A tryptophan lies among leucines at one end of this binding site, on the STAS domain-containing protein from Enterobacterales. From there a largely nonpolar surface runs along the target's helices, bordered by charged side chains. The binder is a helical miniprotein of 76 residues. Nothing here rests on binding measurements; every structure and outcome is a prediction.

Target sequence: MSDQLRWELKAEQLCLIGELERETLLPLWQQRELVMERVESIDVSALERVDSGGLALLVHLRQIAIRHGRKPRFTGINDKLNSLIALYNLQKIISSSD

Starting binder: SEADIRLADRLAKEAVDEVKEENPSLTEEEAEEAYQEIKKELRGIARNPRLPKHLPMFAPLYKSLLEARVEAAKLQ

Structure prediction before any mutation:
């Protein structure tokens, strides 16, 4: 089960699907600059699991969007991901714009 | 492997040192806590037989996490 993370790029929205964990994130990490070239929002509603490595990737993707001059939005943050964000005291950095 | 563990520790220290240099407000106590956390994450990756060849790619990931936590602390 090597690829349990998928993503879809629809206009300026990046949709992340499945598991975002240290074991699954590498393909997206390797393509992060190309994928984020025009992204203005990241939808995480279809993520089933996120670990600390996954959270670190989300933070990094945010930084890429900011470098491109954008104010990236996150949509679909569920209770489990909110708890992880709170554990790392990142609520002011990553919050849902739903 | 033991070499991978030593690499993980070295990468964790380098990441924290870079953040300290870029953020002088980070105290020695906060930097030590960050070092222990990043070291733990990278050691976990080093011990994972499916991942050890990717260890250097994970260091900038956790560096970004630390940078975001420093940013969040400044926003109060």
């Amino acid at each position: 089960m090597s690829d349990q993370l998928r993503w879809e790029l629809k206009a300026e929205q990046l949709c992340l699907i499945g598991e975002l964990e240290r074991e699954t994130l590498l393909p997206l990490w390797q393509q992060r600059e190309l994928v984020m070239e025009r992204v203005e929002s990241i939808d995480v509603s279809a993520l089933e699991r996120v670990d600390s490595g996954g959270l670190a990737l989300l933070v990094h993707l945010r930084q890429i969007a900011i470098r491109h001059g954008r104010k990236p939005r996150f949509t679909g943050i569920n209770d489990k991901l909110n708890s992880l964000i709170a554990l790392y005291n990142l609520q002011k950095i990553i919050s849902s714009s739903d | 492997s033991e070499a991978d563990i030593r690499l993980a520790d070295r990468l964790a220290k380098e990441a924290v040192d870079e953040v300290k240099e870029e953020n002088p407000s980070l105290t020695e106590e906060e930097a030590e806590e960050a070092y222990q956390e990043i070291k733990k994450e990278l050691r976990g990756i080093a011990r994972n037989p499916r991942l050890p060849k990717h260890l250097p790619m994970f260091a900038p990931l956790y560096k970004s996490l630390l940078e975001a936590r420093v940013e969040a602390a400044k926003l109060q």

The binder's third helix lies across the site, from target W29 to target I93, while its second helix and the following loop meet target R22 and E23. Changes always refer to the binder, and the residues they are said to touch belong to the target. The starting design is the first running best.

The first variant is H54M/M57I/A72F. Loop residue H54 rests on L26, and in the third helix M57 touches L26 and W29 and A72 touches I93. By the score, the variant is far inferior. M54 stays on L26, but I57 reaches only W29, F72 lies against N89 and K92 instead of I93, and binder L75 loses its backbone hydrogen bond to K92. Both ends of the helix may fit less well.

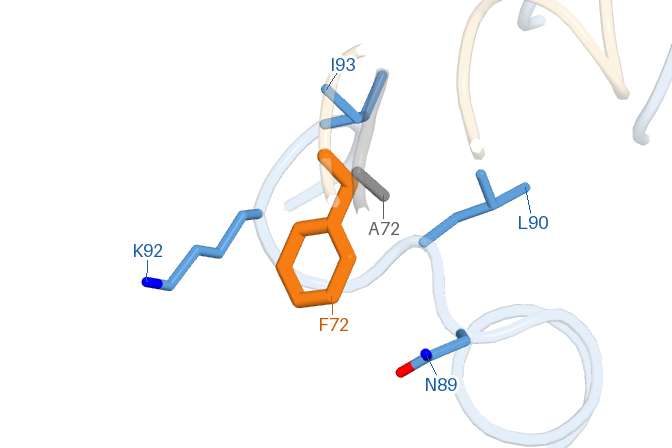
A72F with target N89, L90, K92 and I93; the old side chain is gray, the new one orange and the target's residues blue. The close-ups each come from a single predicted structure, whose polar contacts are dashed; only those that persist from model to model count as bonds in the text.

In L51K/S64T/Q76V, the original L51 lies on R22 and E23, S64 hydrogen-bonds to H60 and Q63, and the backbone of Q76 bonds to K92. This too is far inferior to the running best. K51 only grazes E23, T64 gains V59 but drops Q63, and V76 has no lasting contact. The losses are spread out, so no single change can be blamed.

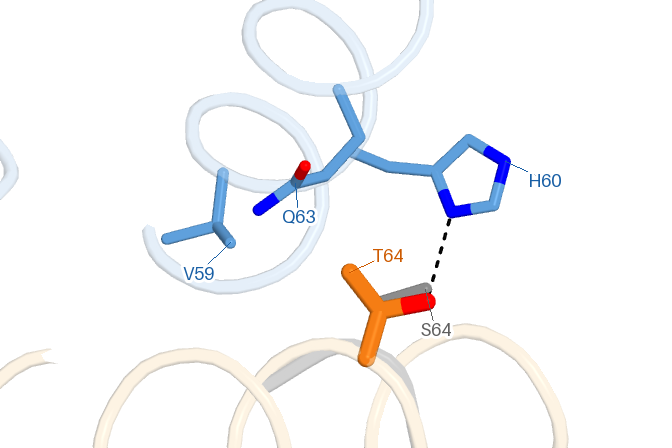
S64T with target V59, H60 and Q63.

E41K/R50H/F58T alters the residues around R22. E41, in the second helix, forms a salt bridge with it and a hydrogen bond to S52; R50 pairs with E23; F58 lies on R22 and L25. The result is far inferior by the score. None of the replacements holds a firm contact, and binder N48 lets go of E23. Placing a positive charge near an arginine while removing an aromatic ring probably undoes this edge of the interface.

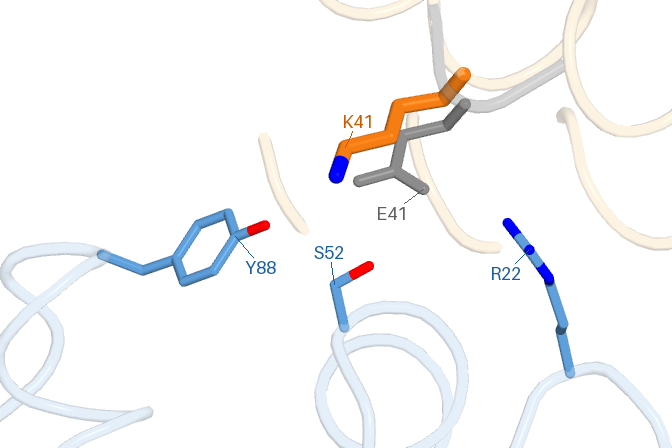
E41K with target R22, S52 and Y88.

E71W replaces a third-helix glutamate that pairs with R62 and touches I93. The score rates it inferior. Tryptophan keeps I93, but the salt bridge goes, as does the bond from binder S64 to Q63. Next to R62, a negative charge seems more useful than extra nonpolar surface.

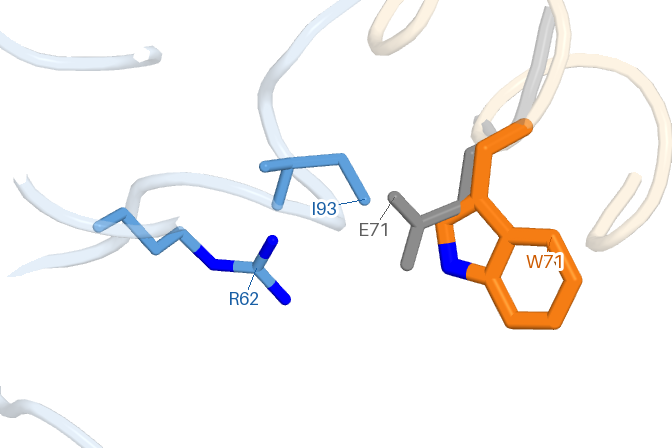
E71W with target R62 and I93.

E41Y/H54V/R69L changes the partner of R22 and S52, the histidine on L26, and R69, which lies on Y88 and L90 and hydrogen-bonds to the Y88 backbone. It proves far inferior. Y41 settles against S52 and Y88, bonding to the latter, while V54 and L69 preserve the old packing. The missing salt bridge and backbone bond may outweigh the gains.

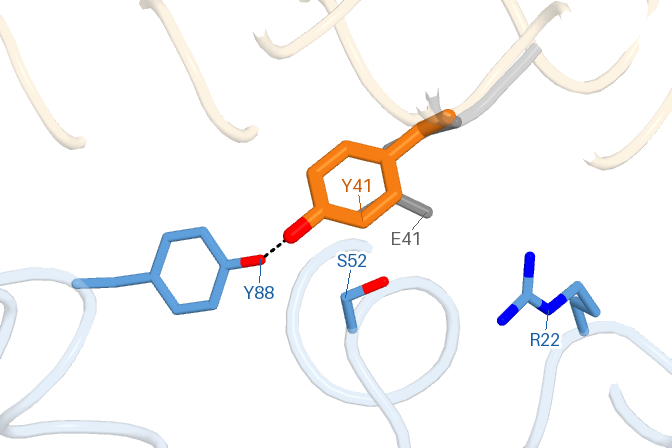
E41Y with target R22, S52 and Y88.

L75M concerns the end of the third helix, where leucine touches K92 and bonds to it through the backbone. The variant is about level by the score, and the running best stands. Methionine retains both interactions and adds I93, apparently to little effect at this margin of the site.

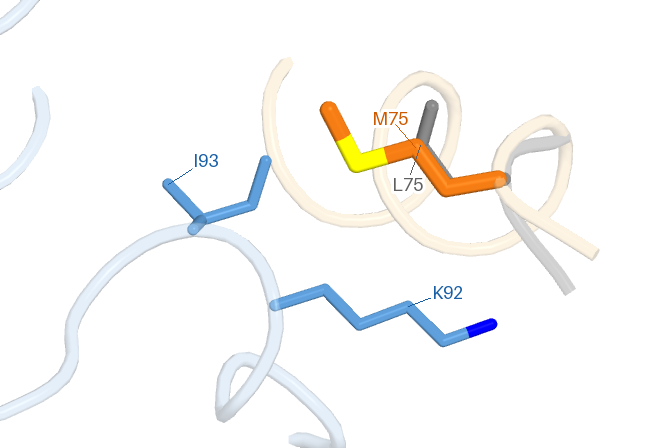
L75M with target K92 and I93.

L61M sits in the middle of the nonpolar surface, where leucine meets L25, W29, A56 and L57. It is superior by the score and becomes the running best. Methionine has the same partners, and neighbouring binder Y62 now reaches A56 and the backbone of G53. The flexible side chain may let the helix settle differently.

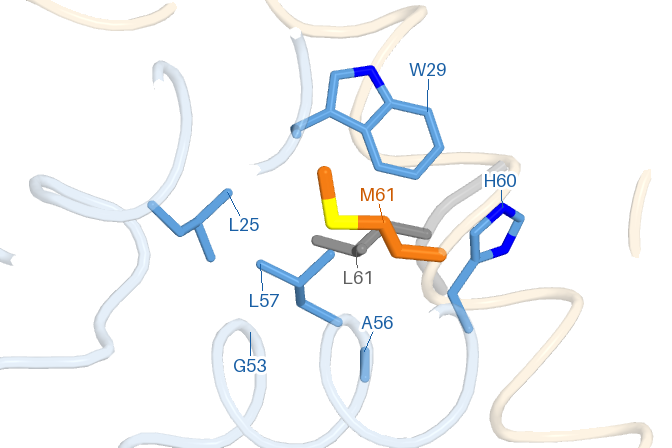
L61M with target L25, W29, G53, A56, L57 and H60.

A68M enlarges a third-helix alanine that faces V59. Against the new running best it is far inferior. Methionine touches both V59 and I93, so added contact is no guarantee of improvement. The helix probably passes too close to the target here to accommodate a long side chain comfortably.

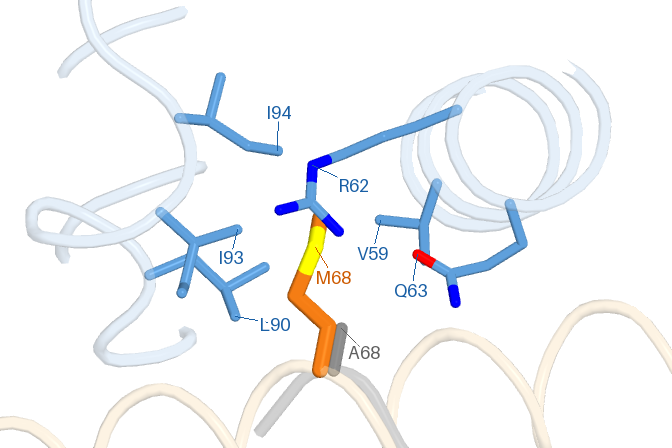
A68M with target V59, R62, Q63, L90, I93 and I94.

I45L/F58I/A72Q changes I45, on R22, along with F58, on R22 and L25, and A72, on I93. The score finds it inferior. L45 stays on R22, and Q72 spreads over the loop from N89 to I93, bonding to the backbone of Q91 and K92. However, I58 loses touch with the target, binder L51 leaves R22 and binder M57 leaves L26. The new bonds apparently do not repay the loss of the ring and the packing around it.

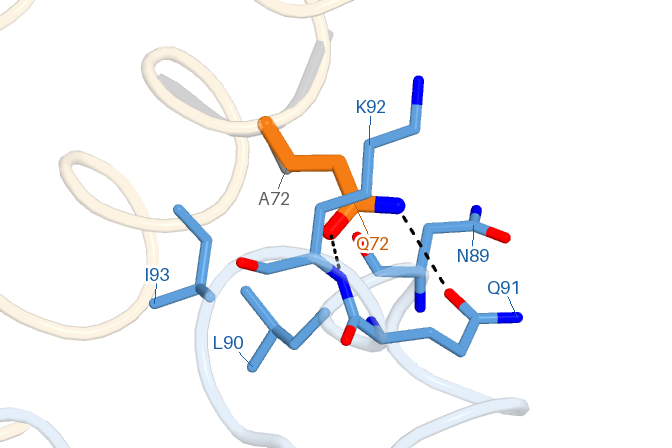
A72Q with target N89, L90, Q91, K92 and I93.

In E41Y/A68G/E71K, the outgoing E41 bonds to S52 and Y88, A68 touches V59, and E71 meets R62 and I93. This combination is far inferior by the score. Y41 holds only Y88, G68 barely brushes the target, and K71 makes no stable contact. Reversing the charge beside R62 is a plausible cause, though it is not tested alone.

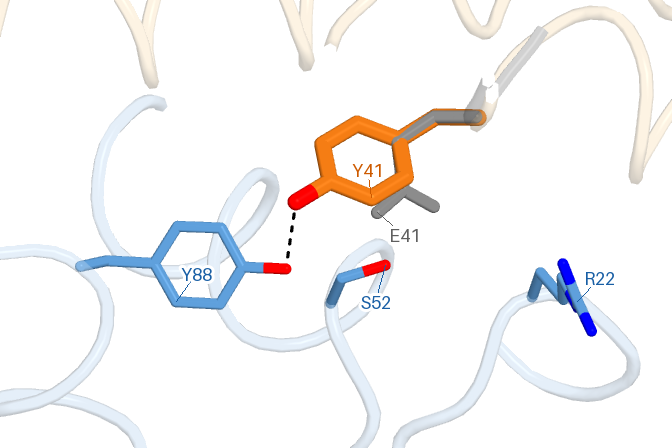
E41Y with target R22, S52 and Y88.

P60E/Y62F/R69Q lies wholly in the third helix. P60 rests on W29, Y62 covers G53 and A56 and bonds to the G53 backbone, and R69 engages Y88 and L90. The score ranks it superior, and all three changes enter the running best. E60 touches W29 and H60, F62 covers S52, G53 and A56, and Q69 retains L90 and the bond to the Y88 backbone. Replacing proline may steady the helix, and dropping a hydroxyl may ease burial of the ring, but their shares cannot be separated.

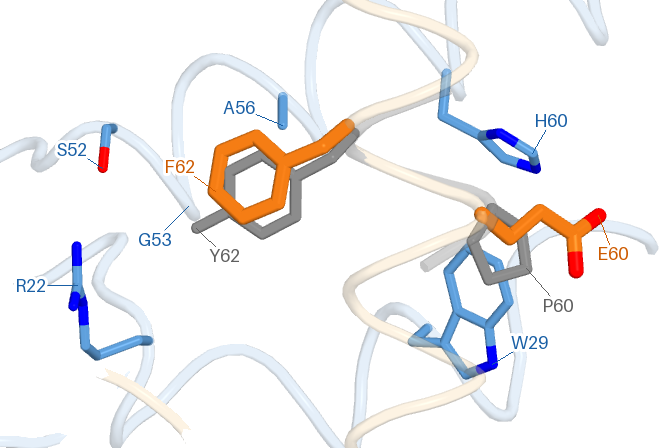
Y62F and P60E with target R22, W29, S52, G53, A56 and H60.

E29K/M61L/A68G changes binder E29, a second-helix residue with no regular target contact, restores leucine where M61 meets L25, W29, A56 and L57, and trims A68 from its place on V59. It is superior by the score, and the whole set carries forward. K29 remains off the interface, L61 adds H60, G68 hardly touches the target, and binder S64 bonds to Q63. Glycine may allow a closer approach, although it also appears in an inferior variant above. Since methionine alone previously improved on leucine, the return to L61 cannot be assumed to help.

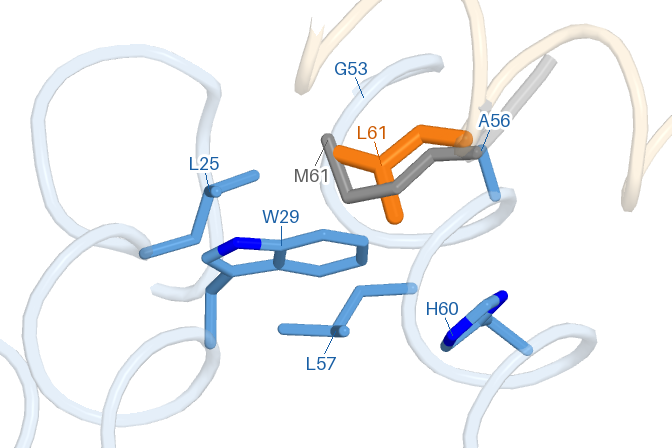
M61L with target L25, W29, G53, A56, L57 and H60.

L51E/G68E/E71M replaces the leucine on R22, the glycine that skims V59, L90 and I93, and the glutamate paired with R62. The outcome is inferior to the running best. E68 takes over the R62 salt bridge, bonds to Q63 and touches V59 and I93, while M71 stays on I93 and E51 finds no partner. Crowding at 68 or lost packing at 51 could offset the relocated bridge.

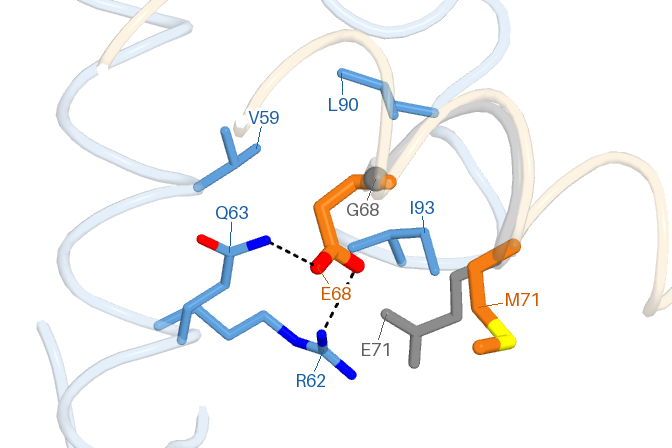
G68E and E71M with target V59, R62, Q63, L90 and I93.

For L51K/M57F/S64A, the existing contacts are L51 with R22, M57 with L25, L26 and W29, and S64 with H60 and Q63. The score places it far below, as an inferior design. K51 gains a salt bridge to E23 and F57 keeps methionine's partners, but A64 loses serine's hydrogen bonds. Binder I45, F58 and L61 also lose contacts, suggesting a wider loosening.

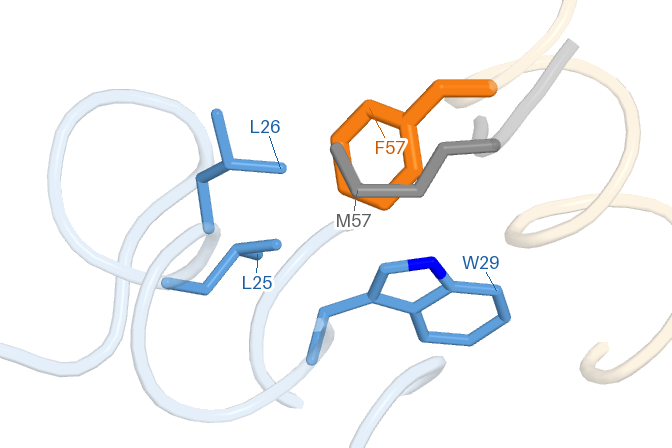
M57F with target L25, L26 and W29.

E41Q/I45F/A72V changes E41, which links R22, S52 and Y88; I45, which lies on R22; and A72, now only lightly in contact with the loop around K92. It comes out inferior. F45 keeps R22 and V72 fits against L90, K92 and I93, but Q41 scarcely reaches S52 and Y88. Glutamine resembles glutamate in shape, so the missing charge may matter.

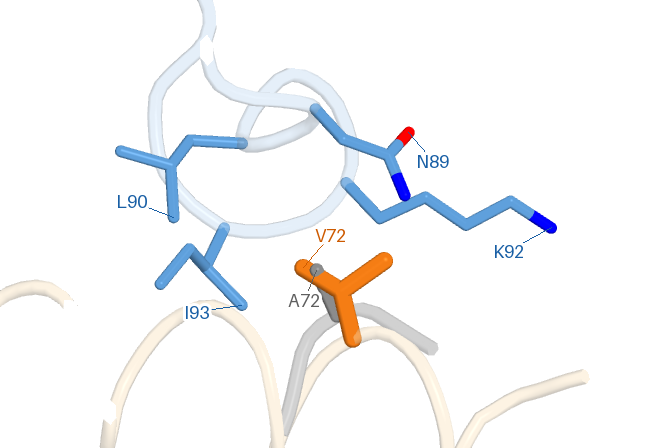
A72V with target N89, L90, K92 and I93.

M57I/F58Q/E71L alters the methionine spanning L25, L26 and W29, the phenylalanine on R22 and L25, and the glutamate at R62 and I93. By the score it is inferior. I57 holds only W29, Q58 merely grazes its partners, and L71 keeps I93 without the salt bridge. Each change gives up an interaction, and any could contribute.

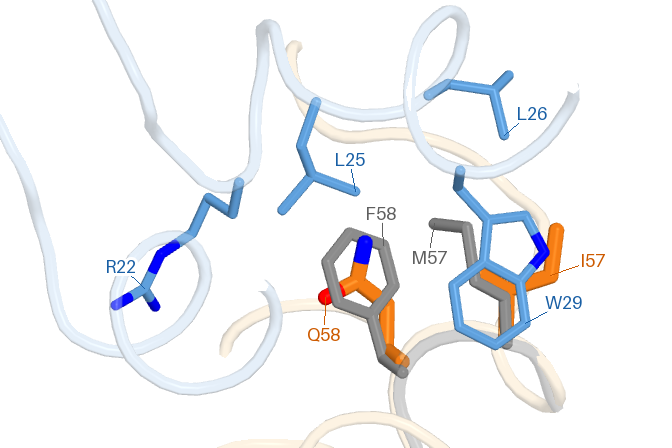
M57I and F58Q with target R22, L25, L26 and W29.

In I45F/R50K/M57F, the outgoing I45 touches R22, R50 no longer has a consistent partner, and M57 covers L25, L26 and W29. The variant is far inferior by the score. F45 remains on R22 and K50 stays free, while F57 touches only W29. Phenylalanine keeps both leucines in the earlier M57F variant, which fares badly too, so that loss is at most part of the explanation.

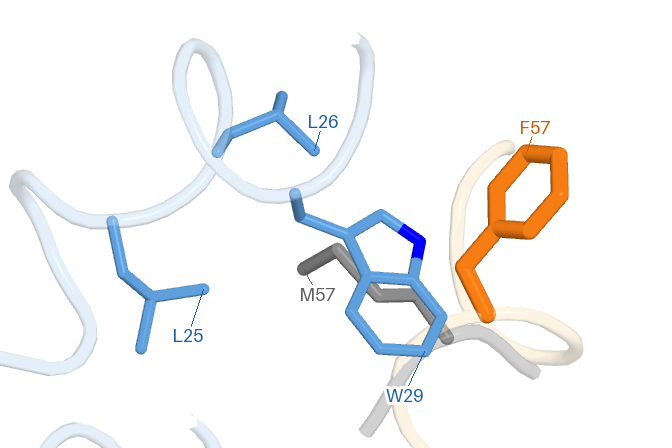
M57F with target L25, L26 and W29.

E41N/M57Q/L61D changes the partner of R22, S52 and Y88 and both M57 and L61, which lie on W29 and its neighbouring leucines. The score marks it far inferior. N41 bonds only to S52, and Q57 touches only W29. D61 hydrogen-bonds to W29 and H60 but leaves L25. Burying a carboxylate beside A56 and L57 probably costs more than those bonds return.

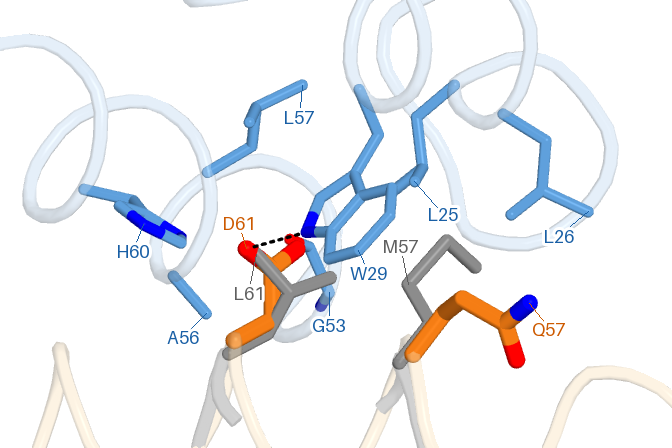
L61D and M57Q with target L25, L26, W29, G53, A56, L57 and H60.

E41S/E71M/L75M replaces the glutamates paired with R22 and R62, plus the leucine on K92. This is inferior to the running best. S41 loses its hold on the target, while M71 touches I93 and M75 touches K92. L75M alone made little difference earlier, which points to the loss of the glutamates.

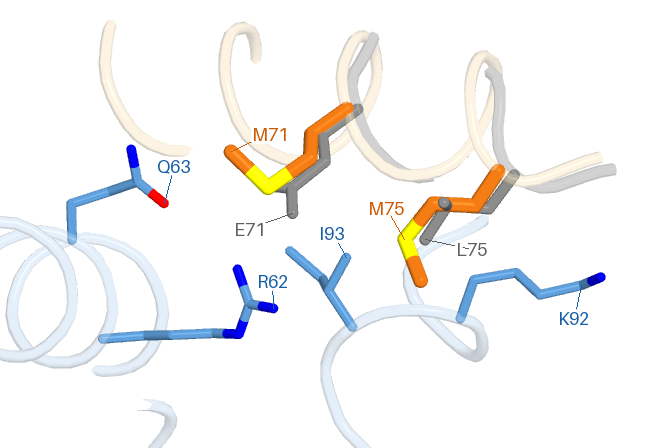
E71M and L75M with target R62, Q63, K92 and I93.

The overall best is the design produced by E29K/M61L/A68G, which differs from the start by E29K/P60E/Y62F/A68G/R69Q. It is far superior to the start by the score, and its interface is predicted with confidence.

Final binder: SEADIRLADRLAKEAVDEVKEENPSLTEKEAEEAYQEIKKELRGIARNPRLPKHLPMFAELFKSLLEGQVEAAKLQ

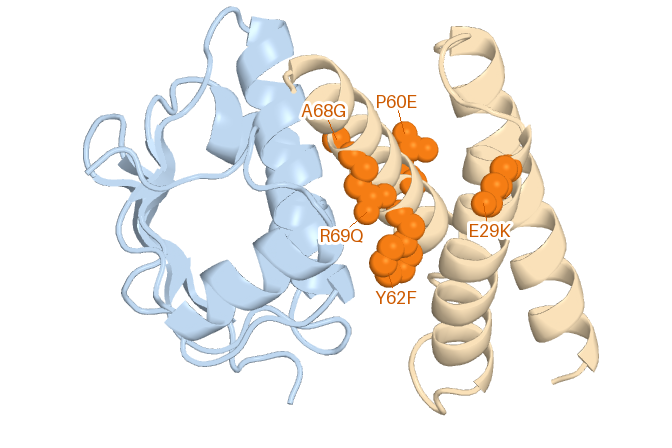
The final complex, with the target pale blue, the binder pale orange and the side chains that differ from the start as orange spheres.

The predictions favor a helix with a nonpolar face laid along this target. Binder position 61 needs leucine or methionine against target L25, W29, A56 and L57. Around it, the best design has M57 on L25, L26 and W29, F58 on R22 and L25, F62 over S52, G53 and A56, and L65 on L55, A56 and Y88. Position 68, opposite V59, does best with glycine or alanine.

At the edges, the predictions favor glutamates at binder 41 and 71, facing target R22 and R62. Binder S64 supplies hydrogen bonds to H60 and Q63, and Q69 one to the Y88 backbone, while position 75 accepts leucine or methionine. Avoid bulk at 68, loss of either glutamate, a charge at 61 and removal of the ring at 58. The evidence is most direct for bulk at 68 and the glutamate at 71, since the other warnings come from combined changes.